Client: My target is a DUF6894 domain-containing protein from Microvirga: MLRYLFHICDGEEALDEQGTVLASRDEARAHAITVAGELLRDAGKKGWRGSEWRLQVTDLAGATVCTLNFLVEDGSTS

My starting minibinder is: SIYEVDFDDLPERIQRRVRRDIRDMEIKEIDTYLVEDDDLPFVIIIIIVRLPDGSIVINIFLVFYHPHN

Predicted complex (target, then binder):
């Protein structure tokens, strides 16, 4: 079990000072994807109001485990 | 529905955005997926970039198609 930090940057940096204890790097990535999926589902129901955001997962040493970048693109020309 | 696609088949704007975001990184592998859901007002493009140190960068694009003007 190791502690992982889940930092969110949505125009403002929200550093995770507490962290989450998870079994492995693979579990940390899965947790990040799960959180991201929940946020995407909420955005679909409520209409996307936010700008781009980033979820960065690190260990306590600051080594990056994964980075999820959420980017909004208009598929049509405007 | 989820299907794997080639990165080079993505819209050029998305390709340029990703290449710009990763240009300072040494890249080991890139995998690309499309996710479609009838309940979502967008298509999801997931681009997984694997780095040699074992870290992973995931770029998730929400592409809003067919806004009615």

Consultant: All structures and binding outcomes here are computed predictions, not measurements.

Client: Is the binder's S55->D + N59->F variant worth synthesizing if my goal is tighter binding?

Consultant: No, it is predicted to bind worse. In the parent's fourth strand, S55 grazes target R25, T64 and V65, and N59 hydrogen-bonds to target N69. A phenylalanine side chain cannot make that bond, but the design has no reliable pose to confirm this as the cause.

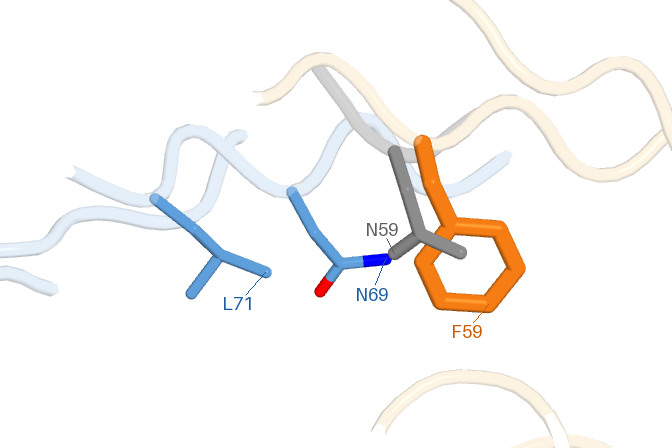
N59->F beside target N69 and L71, with the old side chain gray, the new one orange and target residues blue. Throughout, dashed lines are the polar contacts of just the one model drawn; the text follows the consensus of the predictions, so the two can differ.

Client: Is the F64->L variant going to bind the target worse?

Consultant: Yes, far worse in the prediction. F64, on the same strand, rests against target W48 and V72 while its backbone pairs with target E73 and G75. Leucine offers less packing surface, though its placement is too uncertain to show what is lost.

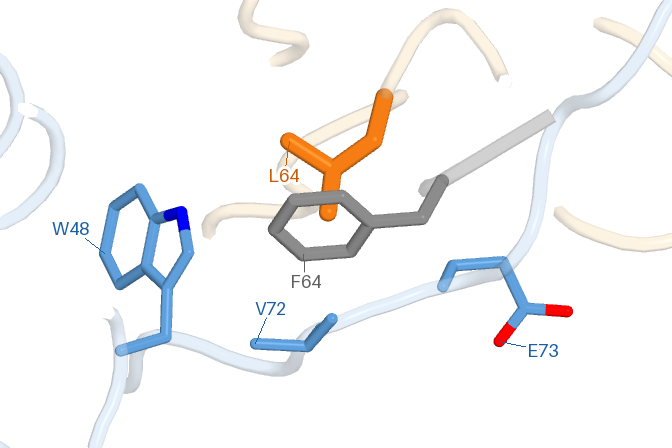
F64->L with target W48, V72 and E73.

Client: Would you expect F64->W + Y65->W to destabilise the complex?

Consultant: Yes, it is predicted to be destabilised. Both F64 and the loop residue Y65, which lies against target G75, become bulkier. Crowding is possible, but no dependable pose emerges.

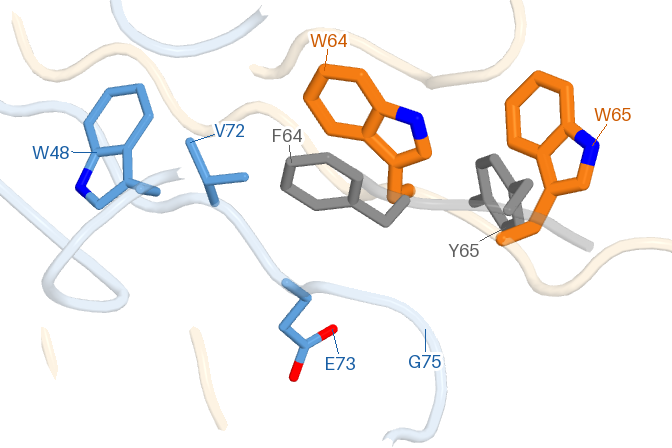
F64->W + Y65->W with target W48, V72, E73 and G75.

Client: What's the effect of L62->H + F64->N on binding?

Consultant: Neutral, as modelled. Both polar replacements keep the strand's backbone hydrogen bonds. H62 still touches target W48 but loses target L40, which binder I60 picks up, and N64 gives up the packing on target W48 and V72. Backbone pairing may sustain the complex. The starting design remains the parent.

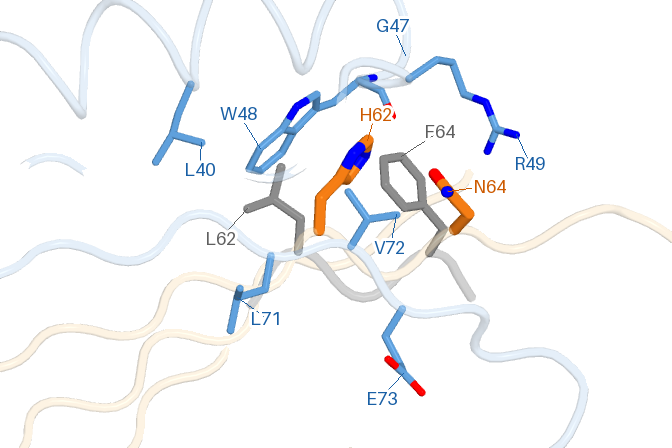
L62->H + F64->N with target residues including L40, W48 and V72.

Client: What consequence does I56->V + F64->L have for binding?

Consultant: Predicted binding becomes stronger, making this the parent. The shorter V56 leaves target R29 but keeps its backbone bonds to target V65 and T67, and L64 retains the contacts of F64. Binder L62 trades target L40 for F70, while binder Y65 leaves target G75. Since F64->L alone fares badly, valine at 56 evidently helps alongside L64, though the contacts don't say why.

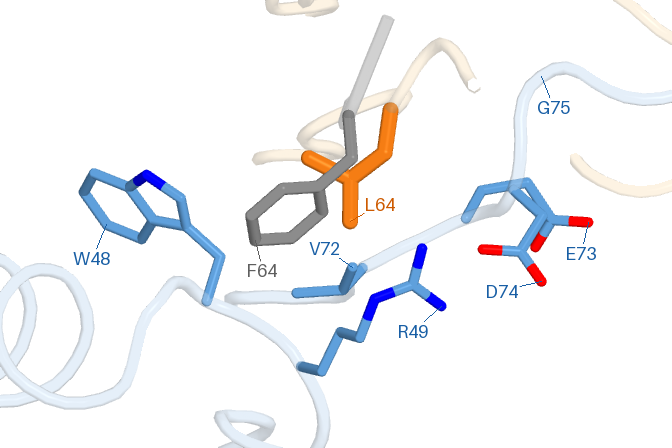
F64->L with target W48, R49 and V72 through G75.

Client: In what direction, if any, would I58->N + F61->I move binding?

Consultant: Sharply downward, by prediction. In the middle of the parent's strand, I58 meets target L68 and F61 meets target L71. Making one polar and the other smaller plausibly weakens this hydrophobic packing, but the new contacts are uncertain.

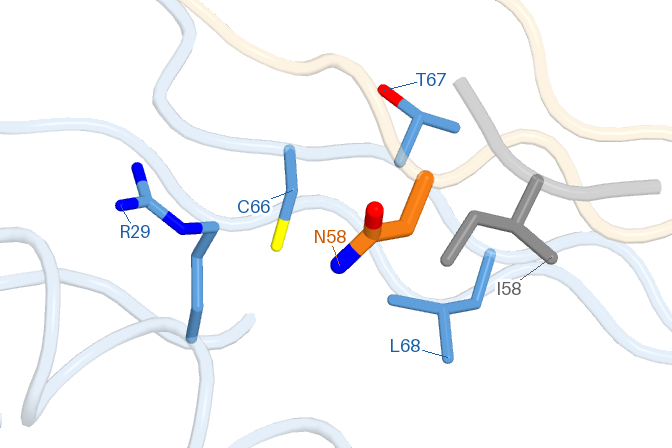
I58->N laid onto the parent's pose, with target R29, C66, T67 and L68.

Client: Is G54->M + V57->F worth making for tighter binding?

Consultant: No, expect much weaker binding. Early in the strand, G54 skims target R25 and V57 sits against target T67. The larger side chains may not fit, although there is no trustworthy pose to check.

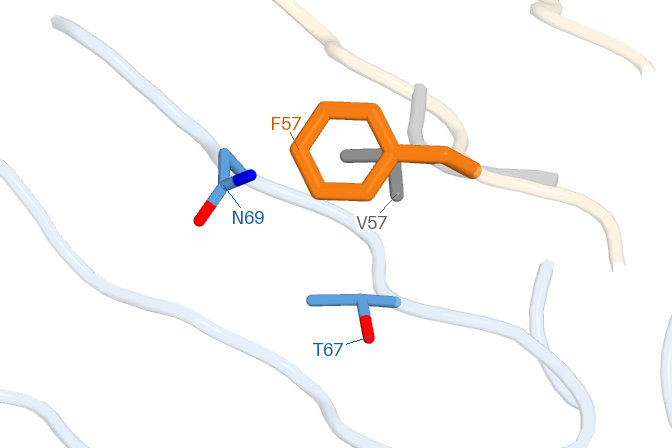
V57->F with target T67 and N69.

Client: Will F42->I + I58->M bind worse?

Consultant: Yes, it is modelled as worse. Binder position 42, in the third strand, has no lasting target contact either way. M58 keeps the packing on target L68 and the backbone bonds to target T67 and N69, so the contacts leave the drop unexplained.

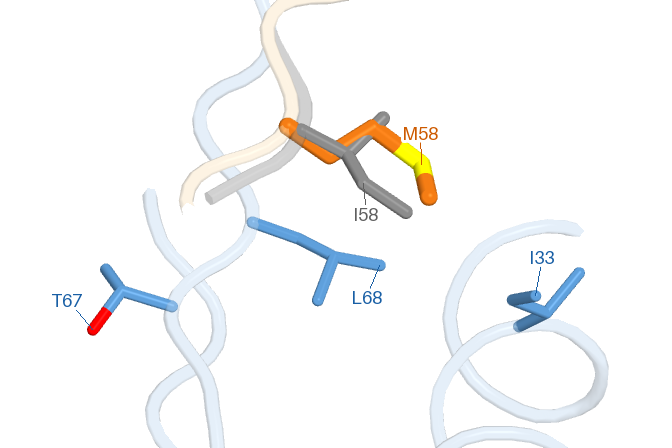
I58->M with target I33, T67 and L68.

Client: Would D53->Q + S55->W destabilise the complex?

Consultant: Yes, severely, according to the prediction. The parent's loop residue D53 and nearby S55 only brush the target around R25. Tryptophan may be too large there, but the design cannot be placed reliably, and either mutation could be responsible.

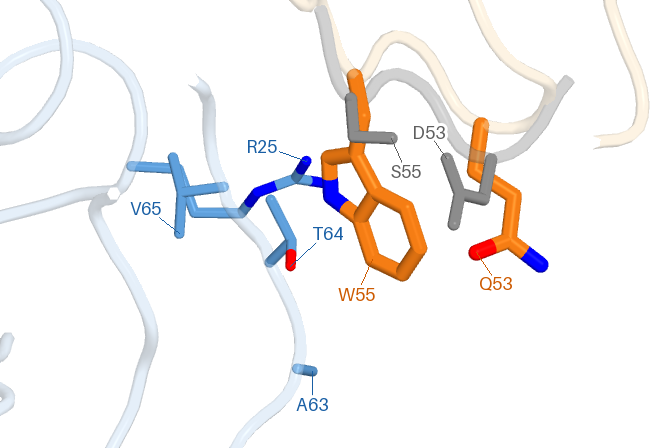
D53->Q + S55->W laid onto the parent's pose, with target R25, A63, T64 and V65.

Client: What's the effect of I58->Q?

Consultant: Negative, as predicted. Q58 loses the packing on target L68 and the backbone bond to target N69. The binder shifts: its I60 leaves target F70 and L71 for T67 and L68, and its F42 reaches target W48. This suggests that isoleucine at 58 helps keep the paired strands in register.

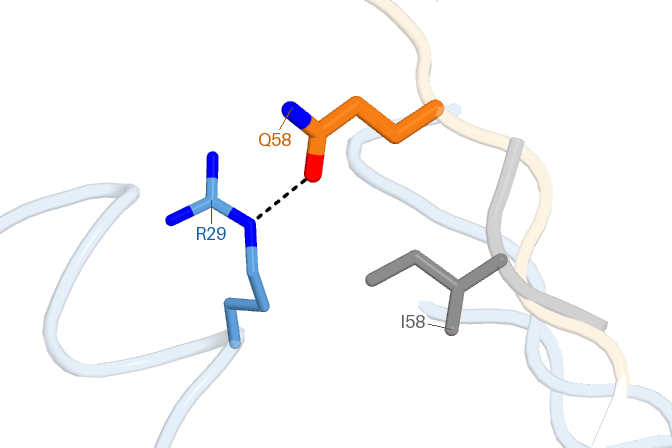
I58->Q near target R29, with the parent laid onto the new pose.

Client: What does D53->N + L62->F do to binding?

Consultant: Computed binding becomes much weaker. N53 loses a faint contact with target R25. F62 keeps its backbone bonds and target F70 but exchanges target W48 for L40, while binder I58 comes off target L68. The ring may disturb packing along the strand, though its effect isn't isolated.

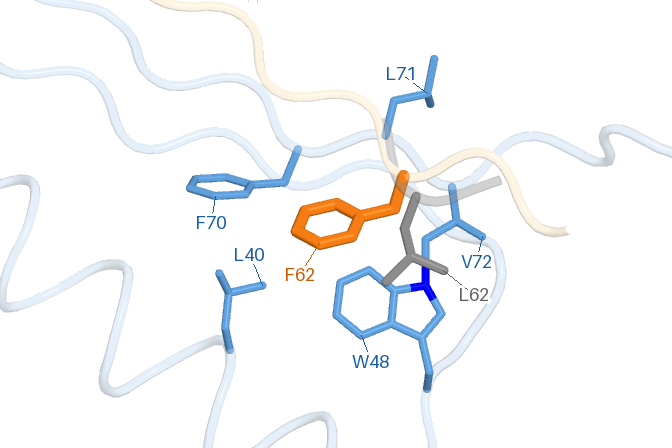
L62->F with target L40, W48, F70, L71 and V72.

Client: Which way, if any, would V57->I move binding?

Consultant: Upward in the prediction, so this becomes the parent. V57 packs against target T67, whereas I57 only grazes target T67 and N69. Elsewhere, binder F42 gains contact with target W48. Isoleucine keeps the beta-branched shape that suits strands, and the benefit may be indirect.

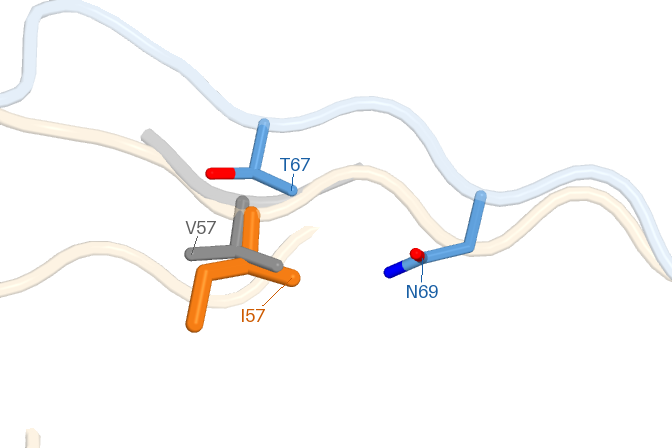
V57->I with target T67 and N69.

Client: For tighter binding, is N59->Q + H66->Y worth synthesizing?

Consultant: No, its predicted binding is far worse. The longer Q59 touches target N69 without the hydrogen bond, and Y66 loses the loop's contact with target S76. Binder L62 and L64 also lose target F70 and V72, respectively. A salt bridge gained between binder R17 and target E52 apparently cannot compensate.

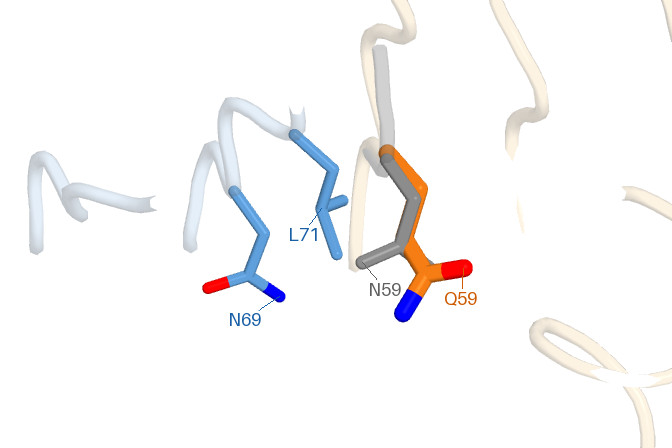
N59->Q with target N69 and L71.

Client: Is I57->H + I60->W going to bind worse?

Consultant: Yes, much worse, as modelled. In the parent, I57 lightly touches the target, while I60 lies against target F70 and pairs with the backbone of target N69 and L71. Replacing two branched residues with rings may disrupt that pairing, but no pose is firm enough to tell.

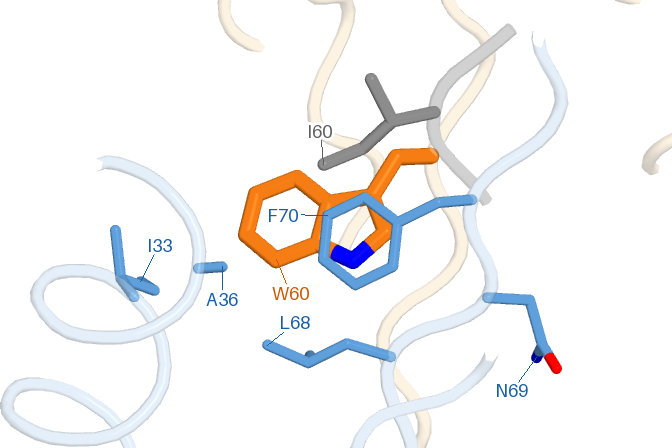
I60->W with target I33, A36, L68, N69 and F70.

Client: Do you expect N59->L + L64->Y to destabilise the complex?

Consultant: Yes, a large destabilisation is predicted. L59 touches target N69 but has no side-chain group to hydrogen-bond with it. Y64 keeps target V72 but loses the parent's contact with target R49. Binder F42 and L62 also leave target W48 and F70, respectively, so several losses may contribute.

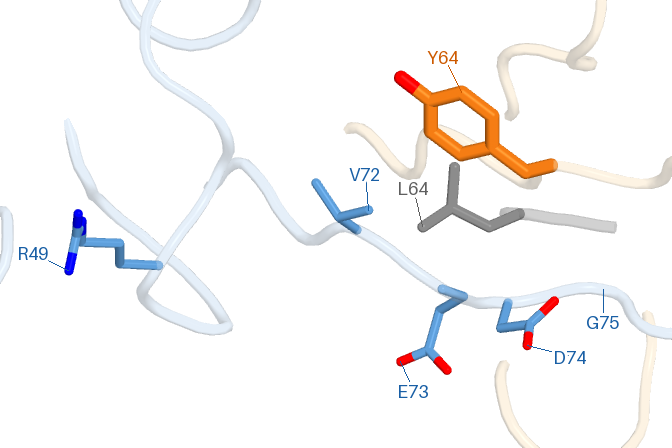
L64->Y with target R49 and V72 through G75.

Client: What's the effect of I58->V?

Consultant: Negative, and strongly so in the prediction. Valine is one carbon shorter, yet keeps target L68 and the backbone bonds. Farther away, binder L62 loses target F70 and binder R17 gains the salt bridge to target E52. Hydrophobicity alone seems insufficient at 58, where isoleucine's exact shape may matter.

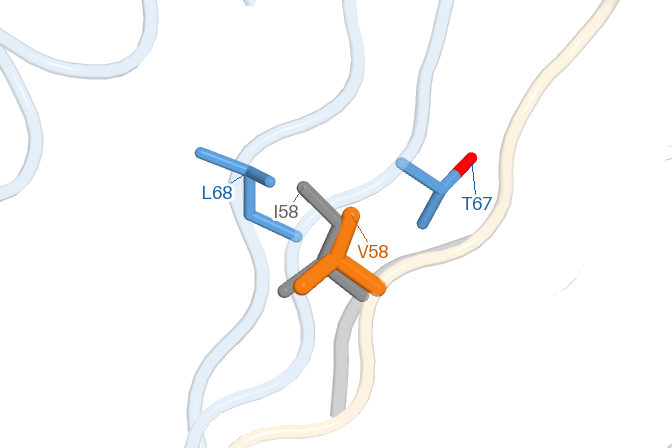
I58->V with target T67 and L68.

Client: What consequence does V56->Y have?

Consultant: Binding is expected to become far weaker. Y56 reaches target R29 and makes backbone bonds to target V65 and T67, so lost contacts don't explain it. Since valine also beats isoleucine alongside L64, a compact residue may suit this position.

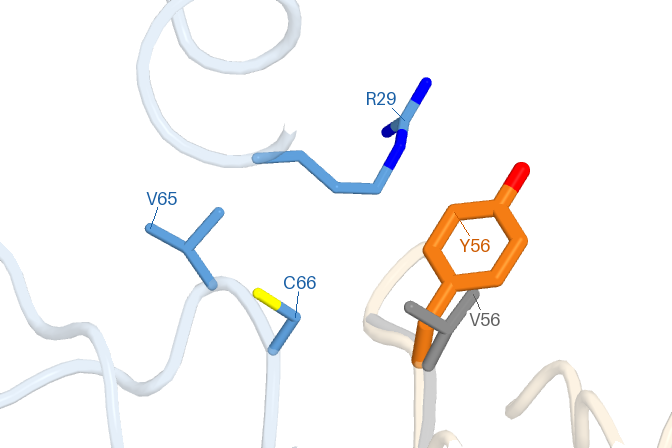
V56->Y with target R29, V65 and C66.

Client: In what direction, if any, would F42->Y + S55->A move binding?

Consultant: Upward, as computed, and this becomes the parent. Y42 keeps an aromatic ring against target W48, and A55 grazes target R25, T64 and V65 as serine does. Binder Y65 regains target G75. The contacts change little, and neither mutation can take sole credit.

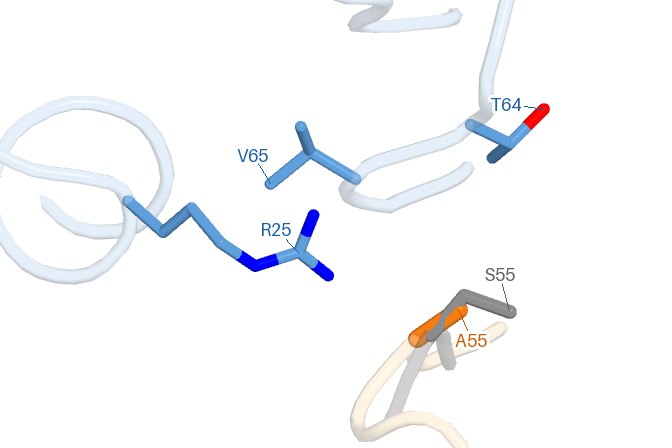
S55->A with target R25, T64 and V65.

Client: Is E26->R + V43->N worth synthesizing for tighter binding?

Consultant: No, it is predicted to bind far worse. Neither position holds a target contact before or after. Reversing a loop charge at 26 or putting a polar residue in the third strand at 43 might unsettle the binder's own fold.

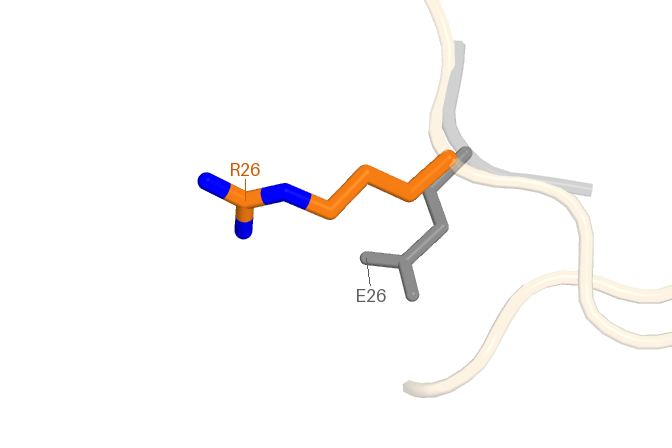
E26->R, with no target residue close enough to draw.

Client: Which design is best overall?

Consultant: The one carrying F42->Y + S55->A + I56->V + V57->I + F64->L. It has a confidently modelled interface and far better predicted binding than the start: SIYEVDFDDLPERIQRRVRRDIRDMEIKEIDTYLVEDDDLPYVIIIIIVRLPDGAVIINIFLVLYHPHN

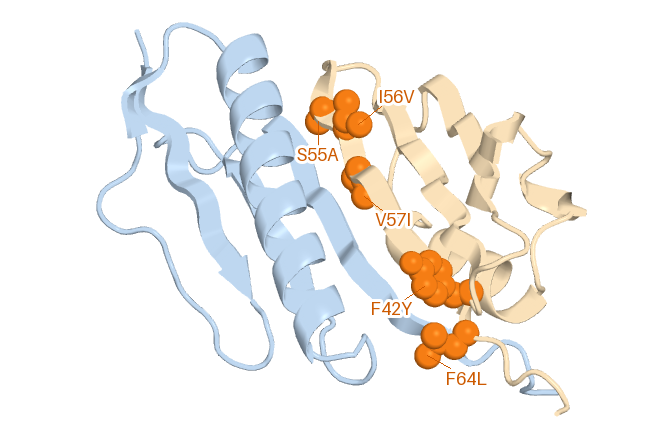
The final complex, with the target pale blue, the binder pale orange and side chains that differ from the start as orange spheres.

Client: What does this target want from a binder?

Consultant: The predictions favor a strand whose positions 56, 58, 60, 62 and 64 pair with the target backbone from V65 to G75. Aliphatic side chains suit it: a compact V56, I58 against target L68, I60 against target F70, and L62 against target W48 and F70. L64 meets target R49 and V72, but is favored only together with V56. A polar pair at 62 and 64 is tolerated in the starting design, without gain.

Between these positions, the predictions favor I57 beside target T67, N59 hydrogen-bonding to target N69, and F61 on target L71. Binder Y42 adds aromatic packing on target W48, while the helix supplies R13 for a salt bridge with target E73 and R17 against target L71.

They argue against replacing I58, even conservatively, and against tyrosine at 56. With less certainty, because the mutations come in pairs, they also disfavor losing N59, adding bulky residues at 54, 55, 57, 60 or 62, and changing charge or polarity at 26 and 43, away from the interface.